The target is a multi-ubiquitin domain-containing protein from Actinomycetes: MPMADAAPKTVTITVDREPVSGVPRHTTPNEILRLAGISPASHYLVKITGRHQESFEGRGEEPITVHEHEKFVSLSTGPTPTS

The starting binder is a nanobody: EVQLVESGGGVVQPGGSLRLSCAASGFTFRFATMYWYRQAAGIERELIAYINGEGITKYVDSVKGRFTISRDNSENTMYLQMNSLRAEDTGLYYCARRGVELDDDGEPLKKYDHWGQGTLVTVSS

Structure prediction before any mutation:
């Protein structure tokens, strides 16, 4: 059965002030980092919503839904336990 | 304004236990990864454990099995249960929250961490 009128499957978001297009609406923080050219081995994603900041440290493979024009930053994992 | 207030420090004998608390305000606590650091005299502050918004925890080897980090998102409070304390655990214990400074347009400027004033733990005979 064909799927008529499919919703847009990708959106454009911002990572570290740079637009990232072609981002699947259903994705993970680590996939977003990879699409932005940033290694998930050394960075984690933070979502910025107004004054709120949601850290995805340790949640890099968590399924999330992203929306057009959402803002993200990448932060270095920095000093971590068992470095 | 972000505020972090540690409490629960004190003097304890080796092998004893203490429970530290970190009361937080000024940010959406359930969204934040929260960190415990400690600083012994004459050395740099070291990260010892963290707990993310989903309750996933990580520890340095020197405290693993002895310390337990936890959080109560309804009370905006993080805890550190410290068991089997040793002299080398003596130090000033800080809770921390990592964040990003934003410009007037809501764009990221730089990493900006918040720290409490610390609570002193002394392990001595």
């Amino acid at each position: 059965m064909p799927m008529a009128d499919a919703a847009p499957k990708t959106v454009t978001i911002t990572v570290d002030r740079e637009p990232v297009s072609g981002v699947p609406r259903h994705t993970t923080p680590n996939e977003i980092l990879r699409l932005a050219g940033i290694s998930p081995a050394s960075h984690y994603l933070v979502k910025i919503t107004g004054r709120h900041q949601e850290s995805f440290e340790g949640r890099g493979e968590e399924p999330i839904t992203v929306h057009e024009h959402e803002k993200f930053v990448s932060l270095s994992t920095g000093p971590t336990p068992t470095s | 304004e972000v505020q972090l207030v540690e409490s629960g420090g004190g003097v304890v004998q080796p092998g004893g236990s203490l429970r530290l608390s970190c009361a937080a305000s000024g940010f959406t606590f359930r969204f934040a990864t929260m960190y415990w650091y400690r600083q012994a005299a004459g050395i740099e502050r070291e990260l010892i454990a963290y707990i993310n918004g989903e309750g996933i925890t990580k520890y340095v080897d020197s405290v693993k099995g002895r310390f337990t980090i936890s959080r109560d998102n309804s009370e905006n409070t993080m805890y550190l249960q410290m068991n089997s304390l040793r002299a080398e655990d003596t130090g000033l214990y800080y809770c921390a929250r990592r964040g990003v400074e934003l410009d007037d347009d809501g764009e990221p400027l730089k990493k900006y961490d918040h720290w409490g004033q610390g609570t002193l733990v002394t392990v001595s005979s």

The site spans target strands carrying I48, H52 to S55, K71, V73 and L75, loop residues R17, E57 and R59, and the tail around P81. Numbering is sequential along each chain, not by an antibody scheme. All structures and outcomes here are computed, not measured.

Does R98→E bind better or worse than the start? This CDR3 arginine only grazes target Y44 and S76 to G78. Worse, by prediction, and the variant has no reliable pose. Such light contacts don't explain the loss.

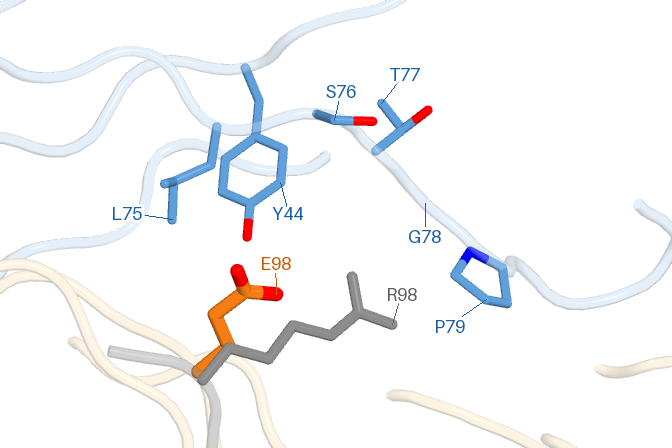
R98→E near target Y44 and L75 to P79, with the old side chain gray, the new one orange and target residues blue. The close-ups each come from a single predicted structure, whose polar contacts are dashed; only those that persist from model to model count as bonds in the text.

Is F31→K a help or a hindrance? In CDR1, F31 rests against target H52 and E54 and pairs backbones with S55. A predicted hindrance, with placement uncertain. A flexible, charged lysine may be a poor substitute for a flat ring.

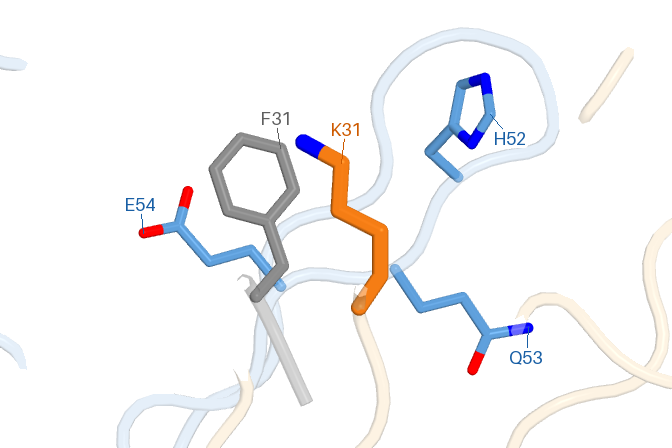
F31→K beside target H52, Q53 and E54.

Do T28→Q, T33→Y, Y50→K and P108→F together damage the interface? The threonines hydrogen-bond to target H52 and S55 respectively, Y50 lies against target E57 and P81, and P108 against target R17 and V73. Yes, predicted binding suffers. With four contact residues changed and no trustworthy pose, none can be singled out.

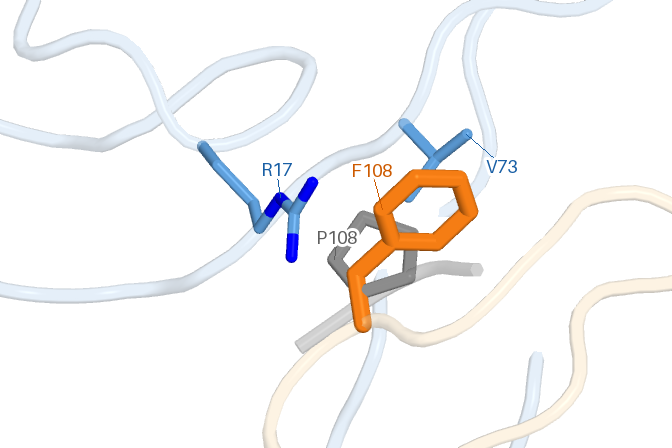
P108→F beside target R17 and V73.

Would R98→A, trimming the arginine that skims target Y44 and S76 to G78, bind better or worse? Worse, the prediction says, without settling on a pose. Since neutral alanine also loses, glutamate's negative charge was probably not the whole problem.

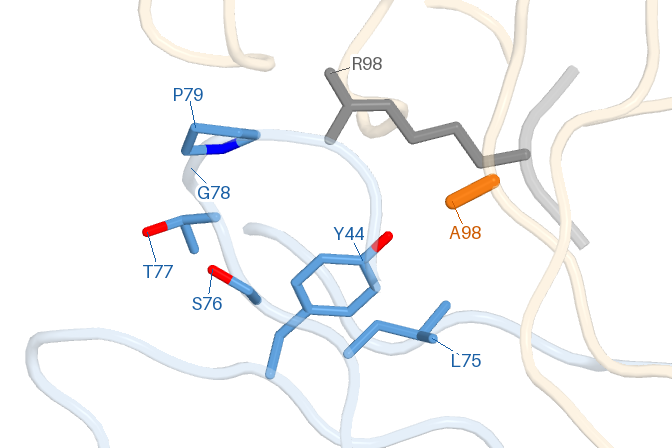
R98→A near target Y44 and L75 to P79.

What is the verdict on E54→N, K58→Y, R98→E and K110→R? Binder E54 forms a salt bridge with target R59, K58 leans on target P81, R98 makes glancing contacts, and K110 has no regular partner. A computed hindrance, with no clear pose. R98→E loses alone and may suffice to explain it.

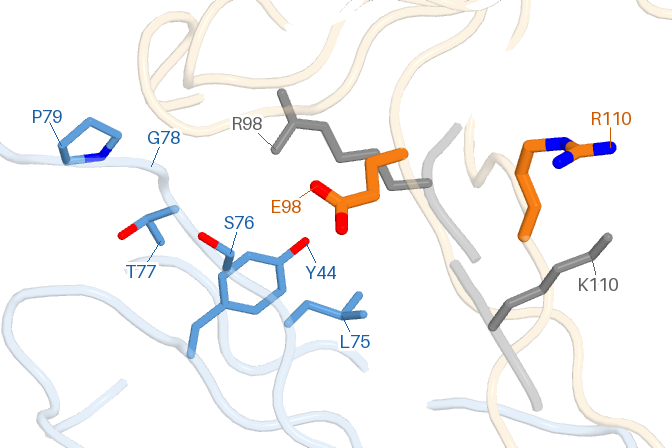
R98→E and K110→R, with target Y44 and L75 to P79.

Does G99→Y, at a CDR3 glycine that just brushes target Q53, do harm? Yes, binding is expected to suffer, and the new contacts are uncertain. The loop may need glycine's flexibility or lack room for a ring.

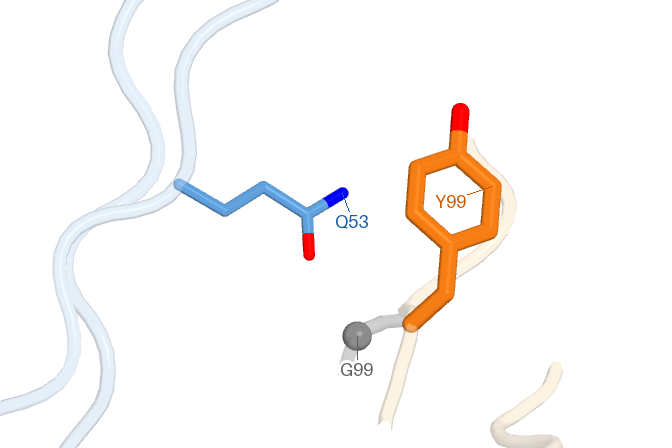
G99→Y beside target Q53.

Is binding better or worse with F31→S, N52→K and G106→V? F31 lies on target H52 and E54, N52 bonds to target E57's backbone and touches R59, and G106 grazes target I48 and K71. Predicted binding drops, leaving no dependable pose. Losing the ring at 31 may contribute, as with lysine.

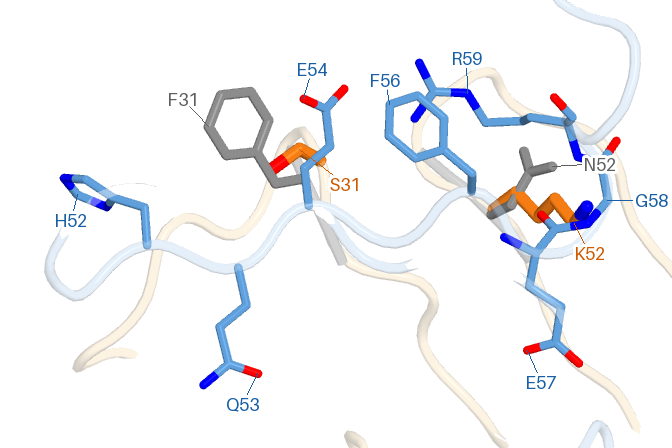
F31→S and N52→K, with target H52 to E54 and F56 to R59.

Do T28→N, G99→Y and P108→D help or hinder? T28 bonds to target H52, G99 brushes target Q53, and P108 sits against target R17 and V73. They hinder in the model, which cannot place the variant firmly. G99→Y, unfavorable alone, is a plausible cause.

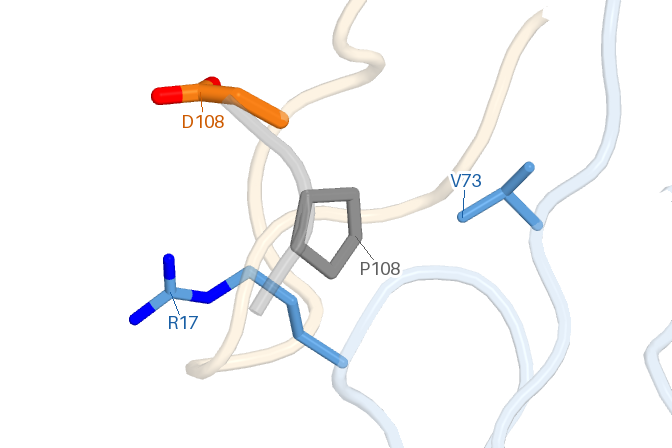
P108→D beside target R17 and V73.

Does L102→Y hurt, given that this CDR3 leucine nestles against target I48? Yes, modelled binding suffers. No convincing pose shows why, though the rigid ring may be too bulky.

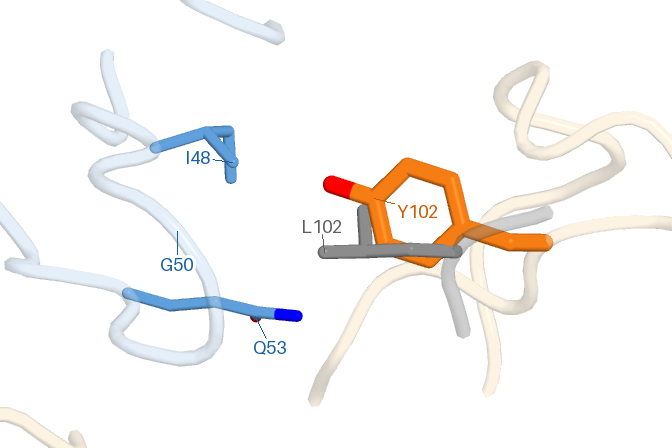
L102→Y near target I48, G50 and Q53.

Would you expect better or worse from T33→M, where threonine hydrogen-bonds to target S55? The prediction is worse, with the pose in doubt. Methionine is longer and has no hydroxyl, and either could matter against this polar patch.

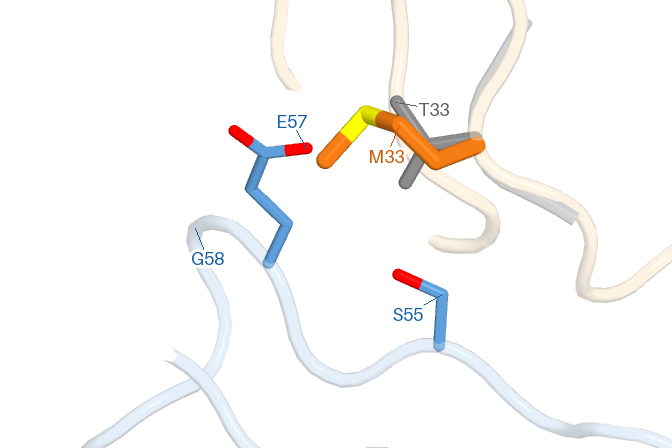
T33→M near target S55, E57 and G58.

Is L102→D, replacing the leucine against target I48, a help, a hindrance or neither? Neither, really: predicted binding is about the same, so the start remains the running best. Aspartate forms salt bridges with target R17 and K71, while binder D103 loses its bridge to R17. The gains and losses seem to cancel.

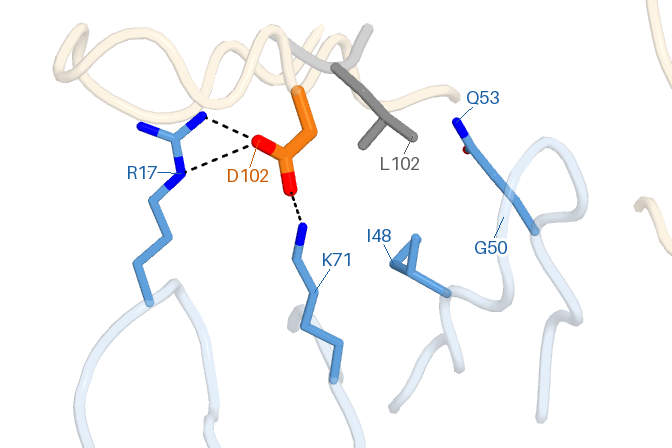
L102→D with target R17, I48 and K71.

Do F31→Y, T33→S and K58→D damage the interface? F31 touches target H52, E54 and S55, T33 bonds to target S55, and K58 leans on target P81. No, predicted binding benefits, and this variant becomes the running best.

The pose shifts. Y31 now lies against target G58 and R59, and S33 hydrogen-bonds to target E57. D58 keeps the contact with target P81 and bonds to T80 and T82, whose hydroxyls suit a carboxylate. Binder R98 gains a bond to target S76, while T28 loses its bond to target H52. A firmer hold on the tail may help, but the swaps share the credit.

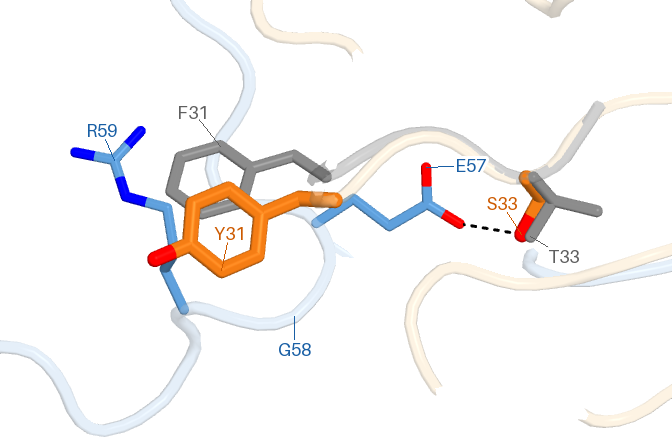
F31→Y and T33→S with target E57, G58 and R59.

With E54→N, R97→F, R98→P and L109→Y added, how does the variant compare with the running best? Binder E54 and L109 have no stable partners here, R97 grazes target S55, and R98 bonds to target S76 and G78. It binds better, by prediction, and all four swaps carry forward.

F97 settles against target Q53, P98 and Y109 make only faint contacts, and N54 has no steady one. Binder E1 and G26 gain backbone pairings with target R51 and Q53 respectively, though S33 loses its backbone bond to target E57. Perhaps a reshaped CDR3 base lets the backbones meet. R98 is evidently replaceable in this setting.

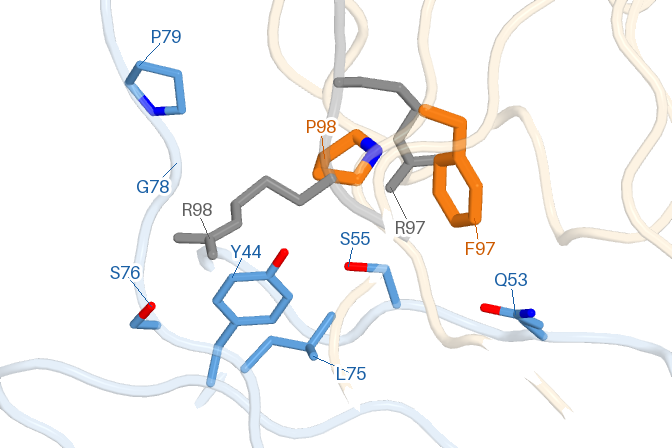
R98→P and R97→F with target Y44, Q53, S55, L75 and S76.

Are the reversions Y31→F, S33→T, F97→R and Y109→L a help or a hindrance? In order, the current residues lean on target R59, bond to E57, press on Q53 and brush R17. A large predicted hindrance, with no secure pose. At least one of these residues probably supports the shifted arrangement.

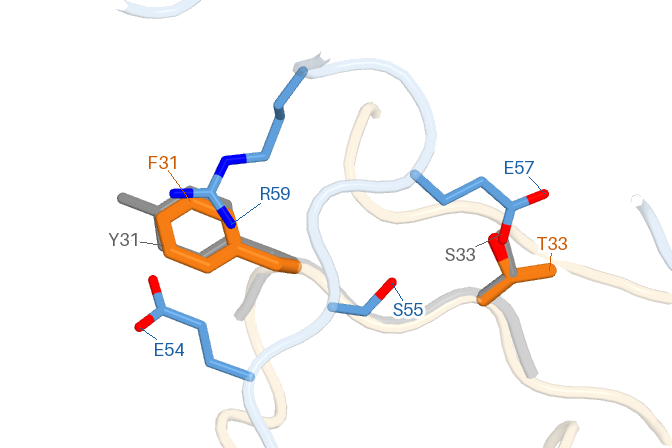
Y31→F and S33→T with target E54, S55, E57 and R59.

Do S33→T, I56→D and F97→R do damage? S33 bonds to target E57, I56 has no lasting contact, and F97 presses on target Q53. Yes, computed binding suffers badly and the pose is unresolved. This variant and the previous one share S33→T and F97→R, which implicates that pair without separating them.

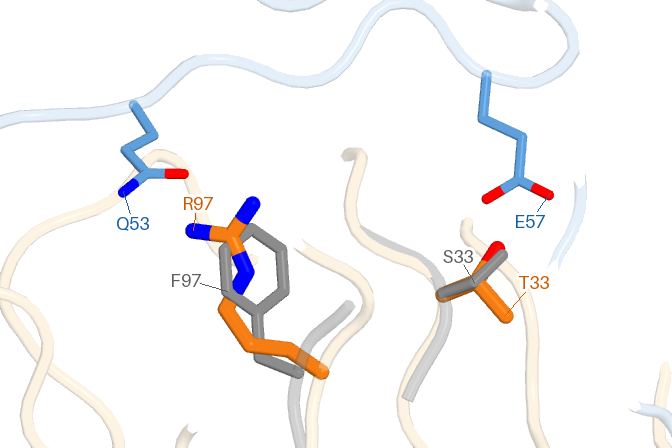
S33→T and F97→R with target Q53 and E57.

Is D113→L, at a CDR3 aspartate with no consistent target contact, better or worse? Better: predicted binding improves, and the swap is kept. Leucine finds no partner either, so contacts don't explain it. An effect on loop shape or charge is possible.

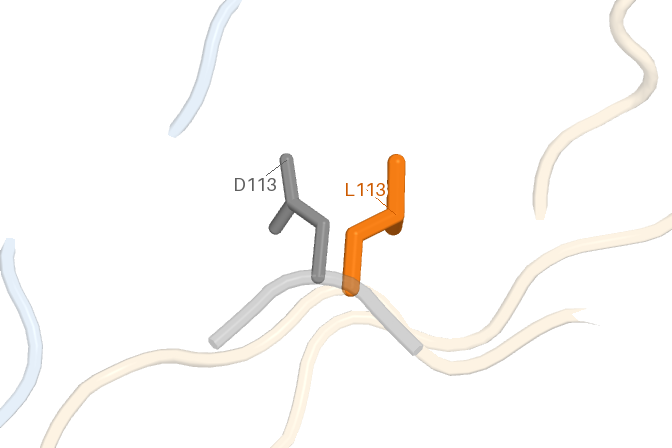
D113→L, with no target residue close enough to draw.

Does R30→S help or hinder, when this CDR1 arginine has no steady hold on the target? It hinders, according to the prediction. Serine has no hold either, but binder Y35 loses its bond to target P79, and Y50 comes away from target T80 and P81. The effect appears indirect.

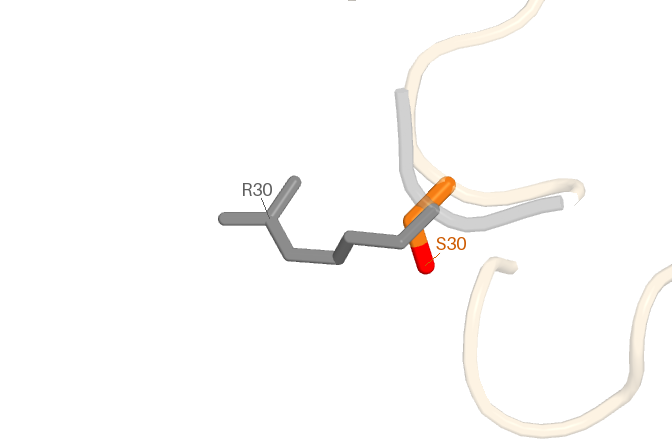
R30→S, with no target residue near enough to show.

Does E101→R, reversing a CDR3 charge that lacks a regular target partner, harm the interface? No, binding is expected to benefit, and the swap joins the running best. Arginine gains no partner, while binder V100 and K111 lose contacts with target L75 and S76 respectively. The contacts leave the gain unexplained.

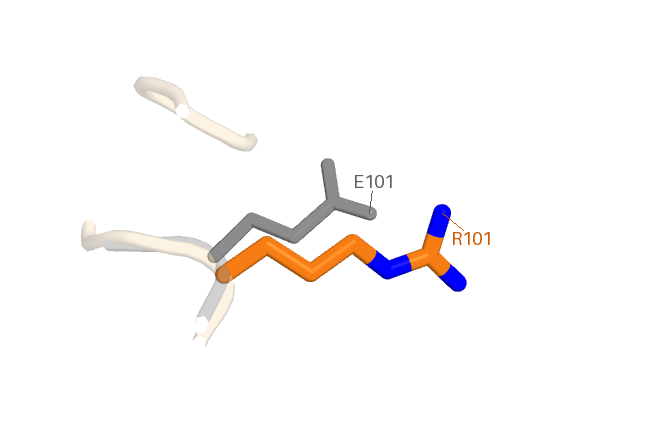
E101→R, with no target residue in drawing range.

Would G106→T bind better or worse, given that the glycine's backbone bonds to target K71? Worse; predicted binding drops. Threonine merely skims target R17, binder E107 moves its salt bridge from target K71 to R17, and D103 and P108 lose contacts with target R51 and V73. Binder V100 gains packing, but a branched residue may disturb a turn that glycine allows.

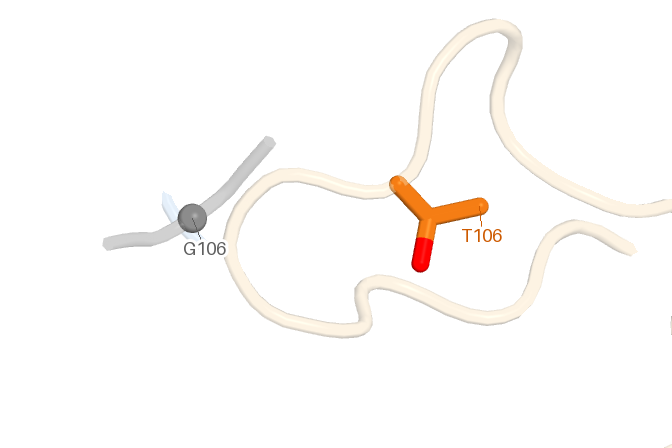
G106→T, with no target residue close enough to appear.

The overall best, predicted to bind far better than the start and with a confidently modelled interface, carries F31→Y, T33→S, E54→N, K58→D, R97→F, R98→P, E101→R, L109→Y and D113→L: EVQLVESGGGVVQPGGSLRLSCAASGFTFRYASMYWYRQAAGIERELIAYINGNGITDYVDSVKGRFTISRDNSENTMYLQMNSLRAEDTGLYYCAFPGVRLDDDGEPYKKYLHWGQGTLVTVSS

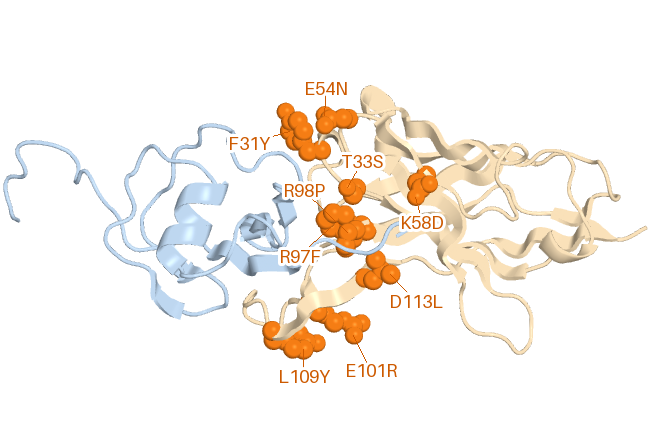
The whole complex, with the target pale blue, the binder pale orange and side chains that differ from the start as orange spheres.

So what does this target want? The predictions favor a binder that surrounds the target's P79 to T82 tail with hydrophobic and aromatic side chains at L47, Y50 and V60, plus hydrogen bonds from Y35 and D58. They favor backbone pairing from binder E1, G26 and T28 to target R51 and Q53, a ring at 31 against target R59, and a small hydroxyl side chain at 33 for target E57. In CDR3, nonpolar V100, L102 and P108 cover target I48 and V73, while E107 pairs with target K71.

They also favor F97 and P98, though only as part of a group, and R30, R101 and L113 despite their lack of steady contacts. They argue against losing the ring at 31, adding bulk at 33 or 102, and putting large or branched residues in place of binder G99 and G106.